# Fitting a nanobody to the antitoxin HigA-2

How can one binder satisfy a surface where charged, polar and oily groups lie side by side? This site on the bacterial antitoxin HigA-2 sets two arginines, a glutamine and a serine beside a patch of valines, alanines and leucines. Covering the oily groups is generally favorable, but polar groups that lose their water need new partners.

Target sequence: MTRKKRNSRILQEVHEMASDLHRIGLIDKRRMREFDALCHLDVHEMPPQKIKSLRQQARVSQAVFAALLNTSVSTVQKWEIGDKKPSGPSLKLLNLIERKGLEAVL

Starting nanobody: QVQLQESGGGLVQPGGSLRLSCAASGDKPKFLDAGWYRQSPGKQRELVATIIPGGKTLHVYSVKGRFTISRENAKNAWYLQMNSLKPEDTGVYYCHAYLENDGESWGQGTQVTVSS

A model of the two together, with the target as the first chain:
Amino acid sequence: MTRKKRNSRILQEVHEMASDLHRIGLIDKRRMREFDALCHLDVHEMPPQKIKSLRQQARVSQAVFAALLNTSVSTVQKWEIGDKKPSGPSLKLLNLIERKGLEAVL
Amino acid sequence: QVQLQESGGGLVQPGGSLRLSCAASGDKPKFLDAGWYRQSPGKQRELVATIIPGGKTLHVYSVKGRFTISRENAKNAWYLQMNSLKPEDTGVYYCHAYLENDGESWGQGTQVTVSS
Repeated sequence: MTRKKRNSRILQEVHEMASDLHRIGLIDKRRMREFDALCHLDVHEMPPQKIKSLRQQARVSQAVFAALLNTSVSTVQKWEIGDKKPSGPSLKLLNLIERKGLEAVL
Repeated sequence: QVQLQESGGGLVQPGGSLRLSCAASGDKPKFLDAGWYRQSPGKQRELVATIIPGGKTLHVYSVKGRFTISRENAKNAWYLQMNSLKPEDTGVYYCHAYLENDGESWGQGTQVTVSS
């Protein structure tokens, strides 16, 4: 079994557990959407120009984008000029937005 | 140029309510997100609530369930209904509009004071 297939099966099992928790009310709808999307996400590095493009395509200010990503406005500004790279959780959310659009993190 | 004007601030007791209004005038570009920020004494201005494209609202955790943002497109106006006010909600409230090409417009601010 290739590494990719094994990881996919593990992610499917984790997703099923999260779905069960959501069904019985232990996690809310927003948390379930994040979990569902992250379980199926390929994560790649994102250059500054792409980050800015994602935000502008989502048609939100840097402050609103920062709030959606649970980070500071200063951090978003630094990402867009290349002074800082997104961290693991932030990078995953940025990849999610690229793939699924802004709705995936609302 | 877009000009924003806030109204509805004032002094209120804890547990009380206020409704802030923002009216936009001047050149009327399409607003991309439109919302409210506040600046408490000694702190930086922070987002409170906004309406993003598609009509969905975003409220920061500290006001969720107590504040409600709404928009009246026909009047180029948006509102912040503030219920169950707490002393920590005290500050200057600014309306804000995000415009195309990373343009922004700010109101001059309205004071909200929550005190006995």

Structures and binding outcomes here are model predictions, and experiments could show something different. Residues are numbered sequentially along each chain, without an antibody numbering scheme.

All three binding loops reach the target at the start. In CDR1, Leu32 lies against target Arg59, and Asp33 hydrogen-bonds to target Ser61. In CDR2, Ile52, Lys56 and Leu58 cover target Val60, Leu68 and Leu106 between them. In CDR3, Tyr98 spans target Arg59 to Ser61, and Asp102 pairs with target Arg55. Framework residues meet target Ala63 and Val64. Each step makes replacements in the running best, initially this starting nanobody.

## Step 1

Problem: What follows from changing lysine 30 to glutamate and leucine 32 to proline, both in CDR1?

Solution: The variant is predicted to bind better and becomes the running best. Pro32 rests against target Arg59 as the leucine did, and Glu30 brushes that arginine, whereas the lysine had no lasting contact. Binder Glu100 gains a salt bridge to the same arginine and Asp33 meets target Val60, while Tyr98 loses its hydrogen bond to target Arg55. A negative charge plausibly suits the arginine's surroundings, though the proline may also help by stiffening the loop.

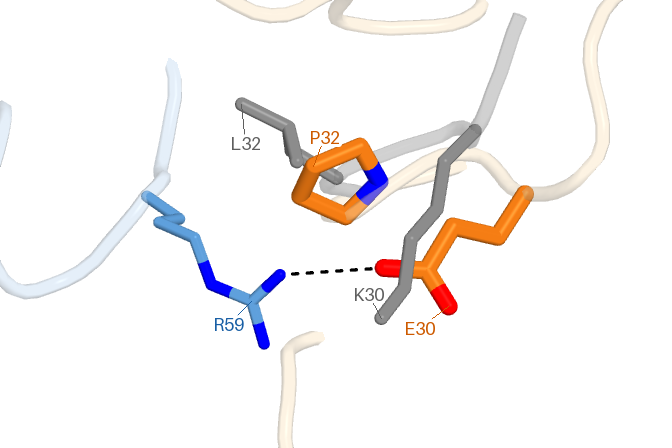
Lysine 30 to glutamate and leucine 32 to proline beside target Arg59, with old side chains gray, new ones orange and target residues blue. The close-ups each come from a single predicted structure, whose polar contacts are dashed; the description keeps to bonds found in a majority of the models.

## Step 2

Problem: How does the binder respond to changing aspartate 33 to threonine and tyrosine 98 to asparagine?

Solution: It is predicted to bind far worse, and the running best stands. Asp33 hydrogen-bonded to the backbone and side chain of target Ser61, while Tyr98 lay along the same target loop. The variant cannot be placed reliably, perhaps because it gives up a charged hydrogen-bond acceptor and a broad ring together.

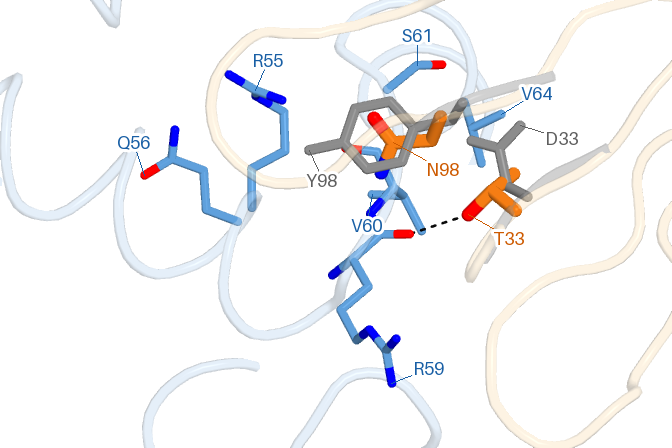
Aspartate 33 to threonine and tyrosine 98 to asparagine near target Arg59, Val60 and Ser61.

## Step 3

Problem: What is the effect of changing leucine 58 to asparagine and aspartate 102 to arginine?

Solution: Predicted binding is much worse, so neither is kept. Leu58 covered target Leu68, and Asp102 made a salt bridge to target Arg55 and a hydrogen bond to target Gln56. No dependable structure emerges, but a polar amide beside leucine and a positive charge facing arginine are both likely mismatches.

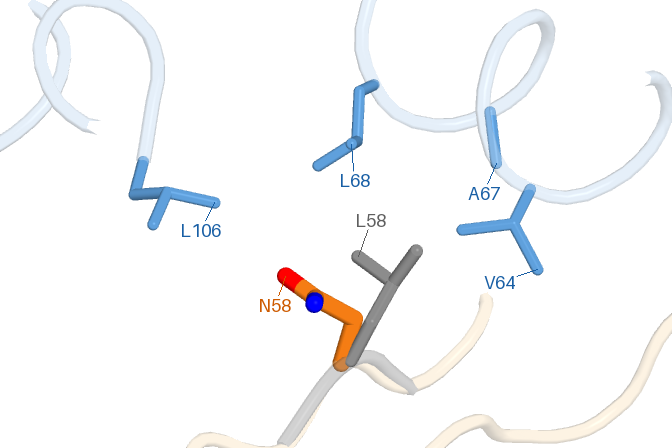
Leucine 58 to asparagine, laid onto the earlier design's pose, near target Val64, Ala67, Leu68 and Leu106.

## Step 4

Problem: Within CDR3, what comes of changing tyrosine 98 to alanine and aspartate 102 to glycine?

Solution: This design is predicted to bind worse and is set aside. It adopts a different pose, with Ala98 grazing target Ser61 and Ala63 and the Gly102 backbone hydrogen-bonding to target Gln62. These contacts apparently cannot make up for the ring's packing and the salt bridge to target Arg55.

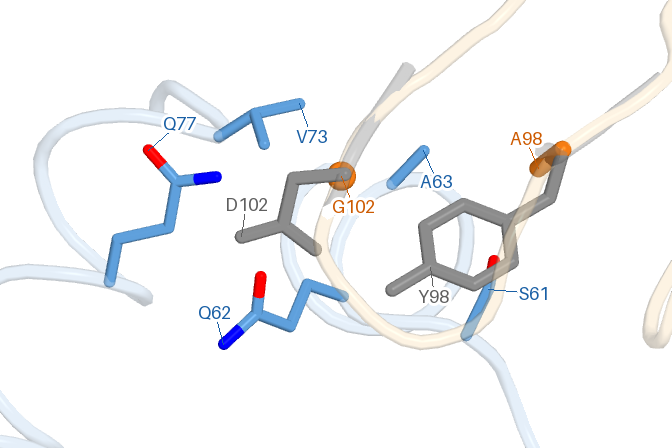
Tyrosine 98 to alanine and aspartate 102 to glycine, with the old binder laid onto the new pose, near target Ser61, Gln62 and Ala63.

## Step 5

Problem: What happens on changing isoleucine 52 to leucine and tyrosine 98 to glutamine?

Solution: The result is predicted to bind far worse and is dropped. Ile52 touched target Val60 and Leu106, and Tyr98 covered target Arg59 to Ser61; the new side chains have no trustworthy placement. Losing the ring is the larger chemical change, although leucine's different branching could also matter.

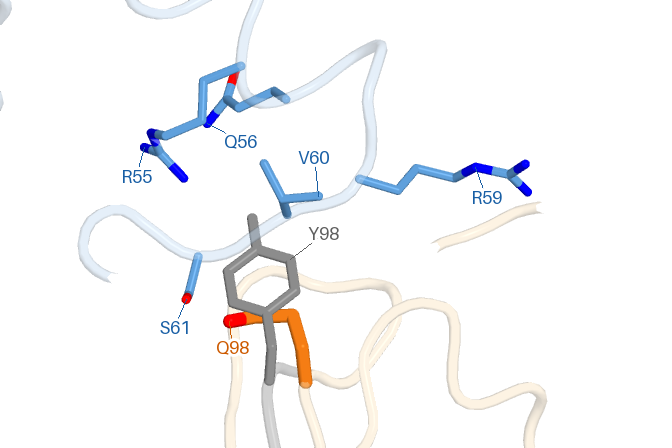
Tyrosine 98 to glutamine beside target Arg55, Arg59, Val60 and Ser61.

## Step 6

Problem: How does the design fare on changing aspartate 33 to asparagine and, in CDR3, histidine 96 to asparagine?

Solution: It is predicted to bind about as well, and the running best stays. Asn33 loses the hydrogen bonds to target Ser61 and only skims that region. Asn96 gives up the histidine's faint touch on the same serine, while binder Leu58 gains contact with target Ala67. The contacts do not readily explain why losing those bonds costs so little.

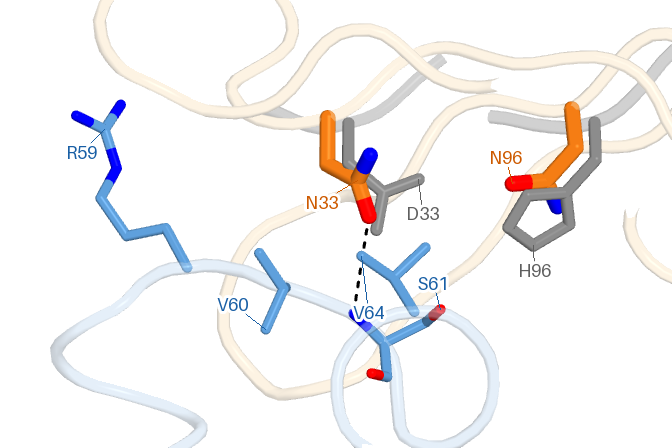
Aspartate 33 to asparagine and histidine 96 to asparagine near target Arg59, Val60, Ser61 and Val64.

## Step 7

Problem: What results from changing glutamate 30 to tryptophan and, in CDR3, glutamate 104 to leucine?

Solution: Far worse binding is predicted, and both glutamates stay. Glu30 only brushed target Arg59 and Glu104 had no stable partner, so direct contacts do not explain why the variant lacks a reliable pose. Removing negative charges may weaken longer-range attraction to the target's arginines.

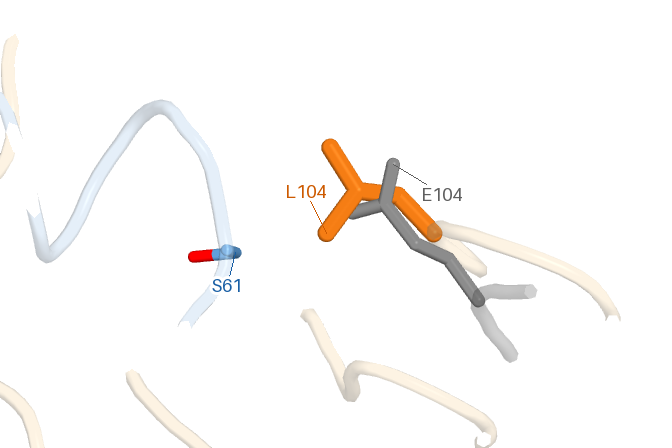
Glutamate 104 to leucine, shown with target Ser61.

## Step 8

Problem: In CDR1, what follows from changing proline 29 to serine and proline 32 to asparagine?

Solution: Predicted binding is essentially unchanged, so the running best keeps its prolines. Position 29 makes no lasting contact either way. Asn32 still lies against target Arg59 and adds a hydrogen bond to it, but binder Glu100 loses its salt bridge there. Tyr98 regains its bond to target Arg55, and Asp33 trades target Val60 for Val64. The gains and losses may simply cancel.

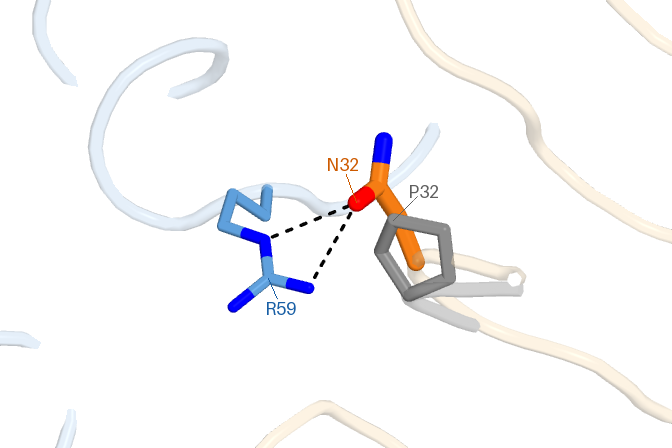
Proline 32 to asparagine beside target Arg59.

## Step 9

Problem: What does changing proline 53 to arginine and tyrosine 98 to asparagine do?

Solution: The variant is predicted to bind much worse and is discarded. Pro53 in CDR2 and Tyr98 both leaned on target Arg59, and their replacements cannot be positioned with confidence. The new arginine might repel the target's, while asparagine offers far less packing surface than the ring.

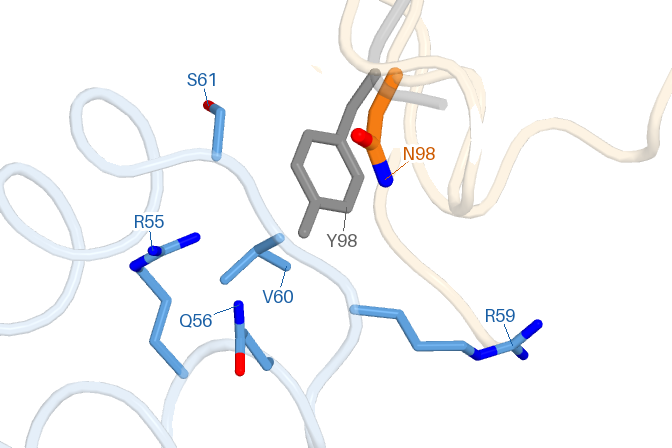
Tyrosine 98 to asparagine, laid onto the earlier design's pose, near target Arg59, Val60 and Ser61.

## Step 10

Problem: How does the binder respond to changing aspartate 33 to glutamate and lysine 56 to isoleucine?

Solution: It is predicted to bind better, and both replacements enter the running best. Glu33 preserves the hydrogen bonds to target Ser61 and the contact with target Val60, and its longer chain also presses against that serine and target Val64. Binder Leu47 and Thr50 lose their packing on that valine. Ile56 meets target Leu106 as the lysine did, but without a charge. Extra reach, a better hydrophobic match or both could account for the gain.

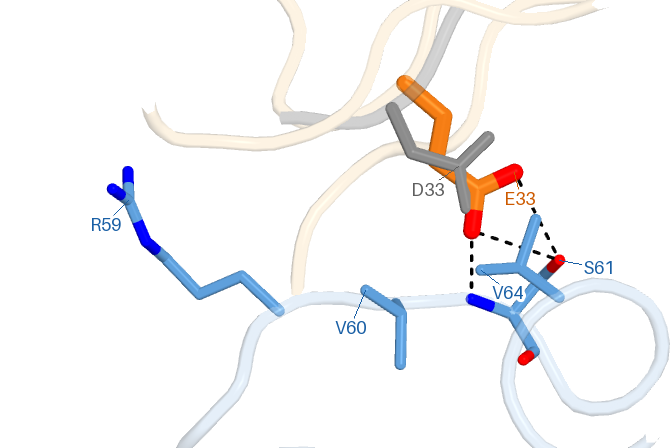
Aspartate 33 to glutamate near target Val60, Ser61 and Val64.

## Step 11

Problem: What comes of changing proline 32 to valine and, in CDR3, asparagine 101 to glutamine?

Solution: Binding is predicted to be worse, so neither is adopted. Val32 keeps the contact with target Arg59, and Gln101 grazes target Gln56 as the asparagine did. Binder Tyr98 slips off target Arg59, which hints at a change in loop shape, but the contacts offer little further explanation.

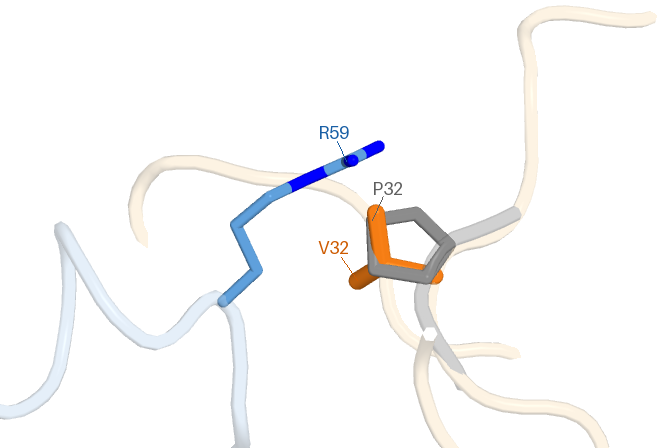
Proline 32 to valine beside target Arg59.

## Step 12

Problem: What is the effect of changing glutamate 33 to arginine and isoleucine 52 to arginine?

Solution: This variant is predicted to bind far worse and goes no further. Glu33 hydrogen-bonded to target Ser61, and Ile52 sat against target Val60 and Val64. No credible pose is found. Bulky positive side chains probably fit poorly over these valines and near the target's own arginines.

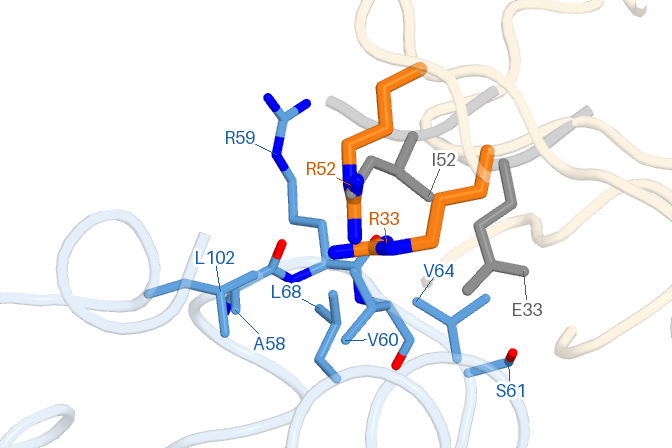
Glutamate 33 to arginine and isoleucine 52 to arginine, laid onto the earlier design's pose, near target Arg59, Val60, Ser61 and Val64.

## Step 13

Problem: What happens on changing leucine 58 to alanine and tyrosine 98 to phenylalanine?

Solution: Much worse binding is predicted, and the running best holds. Ala58 no longer reaches target Leu68, although binder Thr50 regains target Val64. Phe98 still covers target Arg59 to Ser61 but lacks the hydrogen bond to target Arg55 that tyrosine makes in the running best. Either the lost leucine contact or the missing hydroxyl could be responsible.

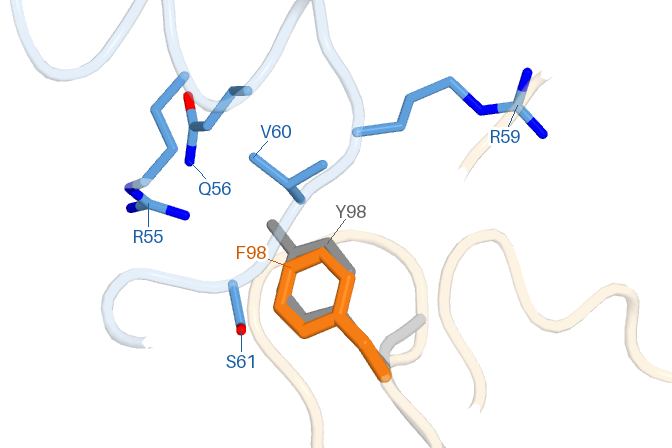
Tyrosine 98 to phenylalanine near target Arg55, Arg59, Val60 and Ser61.

## Step 14

Problem: Within CDR2, what results from changing isoleucine 52 to proline and isoleucine 56 to asparagine?

Solution: The design is predicted to bind far worse, so both isoleucines remain. Their packing dwindles to faint touches, by Pro52 on target Val60 and Val64 and by Asn56 on target Leu106. The pose shifts, and binder Glu100 and Asp102 lose their salt bridges to target Arg59 and Arg55. This suggests that hydrophobic packing in CDR2 helps align the rest of the interface.

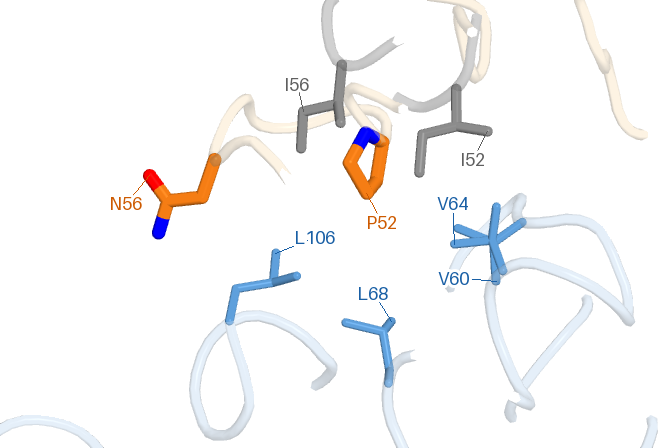
Isoleucine 52 to proline and isoleucine 56 to asparagine near target Val60, Val64, Leu68 and Leu106.

## Step 15

Problem: How does the design fare on changing leucine 58 to phenylalanine and tyrosine 98 to glutamine?

Solution: It is predicted to bind much worse and is left behind. Leu58 met target Leu68, while Tyr98 bonded to target Arg55 and covered the adjoining loop. The new pose is too uncertain to read. Glutamine may be a poor substitute for the ring, and phenylalanine could crowd the leucine's place.

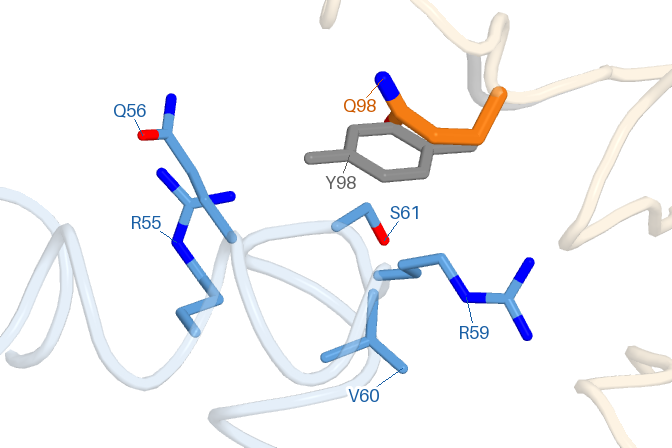
Tyrosine 98 to glutamine, laid onto the earlier design's pose, near target Arg55, Arg59, Val60 and Ser61.

## Step 16

Problem: What follows from changing glutamate 33 to serine and asparagine 101 to glutamine?

Solution: The prediction is worse binding, and neither is retained. Ser33 hydrogen-bonds to the backbone of target Arg59 in place of Ser61, and position 101 loses its light touch on target Gln56. In the framework, Tyr37 bonds to target Ser61, and Leu47 and Thr50 return to target Val64. These substitutes seem not to match glutamate's reach, though Gln101, also present in step 11, may share the cost.

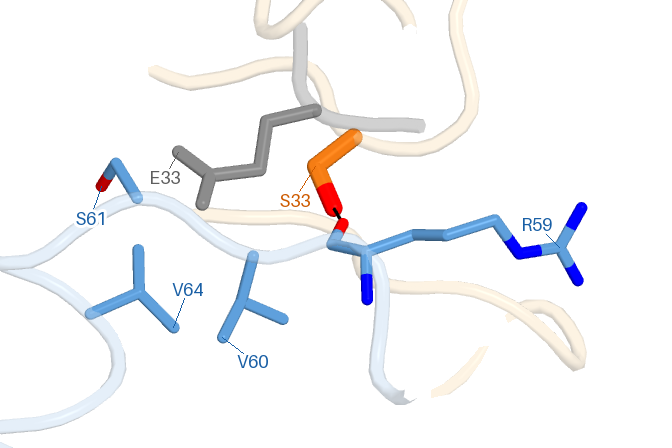
Glutamate 33 to serine near target Arg59, Val60, Ser61 and Val64.

## Step 17

Problem: In CDR2, what does changing threonine 50 to isoleucine and isoleucine 52 to threonine do?

Solution: The swapped design is predicted to bind far worse and is dropped. Ile50 sits against target Val64, which the threonine only brushed, while Thr52 keeps target Val60 but loses Val64. The pose shifts: binder Pro32 and Tyr98 leave target Arg59, and Glu100 turns from it to target Arg55 and Gln56. The placement of hydrophobic bulk appears to matter, since the overall composition is unchanged.

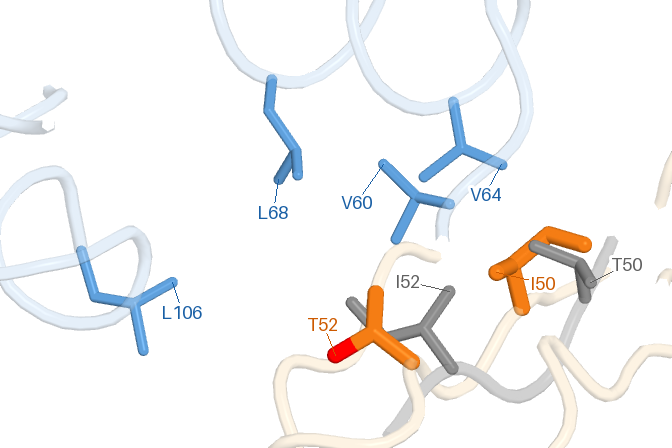
Threonine 50 to isoleucine and isoleucine 52 to threonine near target Val60, Val64, Leu68 and Leu106.

## Step 18

Problem: What comes of changing proline 32 to asparagine and tyrosine 98 to phenylalanine?

Solution: This variant is predicted to bind better and takes over as the running best. Asn32 keeps the packing on target Arg59 and adds a hydrogen bond, while binder Glu100 loses its salt bridge there. Phe98 covers target Val60 and Ser61 but gives up target Arg55 and Arg59. An amide suits the arginine's hydrogen-bond donors and a plain ring suits the valine, though neither replacement can be credited alone. The hydroxyl seems dispensable here, which points toward the loss of binder Leu58 as the trouble in step 13.

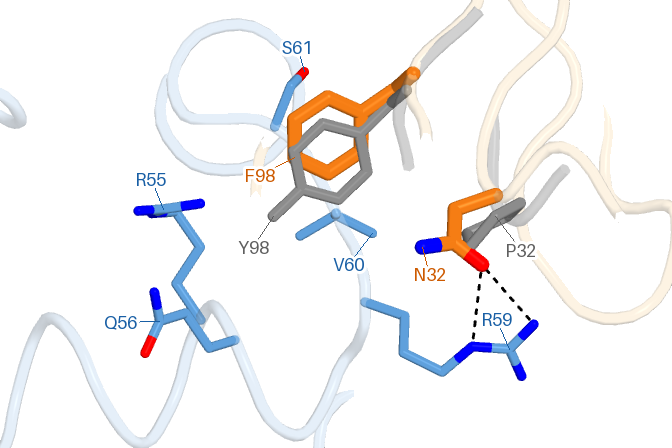
Proline 32 to asparagine and tyrosine 98 to phenylalanine near target Arg55, Arg59, Val60 and Ser61.

## Step 19

Problem: What is the effect of changing asparagine 32 to glutamine and phenylalanine 98 to methionine?

Solution: The variant is predicted to bind worse, leaving the running best in place. Gln32 touches target Arg59 without the hydrogen bond, and Met98 meets target Val60 and Ser61 as the ring did. The longer amide may be poorly aligned, and flexible methionine may pack less well than a flat ring.

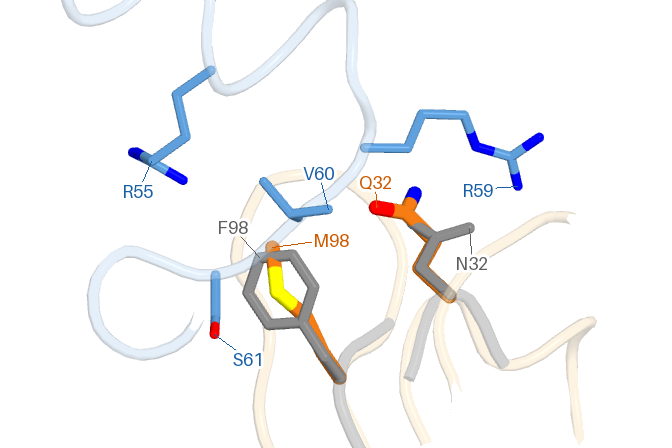
Asparagine 32 to glutamine and phenylalanine 98 to methionine near target Arg59, Val60 and Ser61.

## What this target wants from a binder

The overall best comes from step 18 and is predicted to bind far better than the start, with a confidently modelled interface. Its net replacements are lysine 30 to glutamate, leucine 32 to asparagine, aspartate 33 to glutamate, lysine 56 to isoleucine and tyrosine 98 to phenylalanine.

Final nanobody: QVQLQESGGGLVQPGGSLRLSCAASGDKPEFNEAGWYRQSPGKQRELVATIIPGGITLHVYSVKGRFTISRENAKNAWYLQMNSLKPEDTGVYYCHAFLENDGESWGQGTQVTVSS

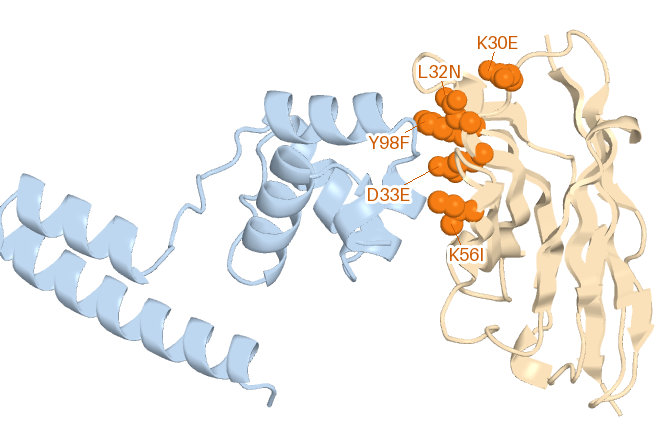
The final complex, with the target pale blue, the binder pale orange and side chains that differ from the start as orange spheres.

Because replacements come in pairs, preferences at single positions are inferences. Around the target loop from Arg59 to Ser61, the predictions favor an aromatic ring at binder position 98, a glutamate at 33 that bonds to the serine while reaching target Val64, and an asparagine at 32 that bonds to the arginine. Nearby, they favor keeping binder Asp102 opposite target Arg55 and Gln56.

On the oily side, the predictions favor branched hydrophobic side chains, with binder Ile52 on target Val64 and binder Leu58 on target Leu68. Binder Tyr37 and Pro53 add packing on target Ala63 and Arg59, respectively. They disfavor removing the ring at 98, making 52 or 58 smaller or polar, and bringing arginines toward a site that already carries positive charge.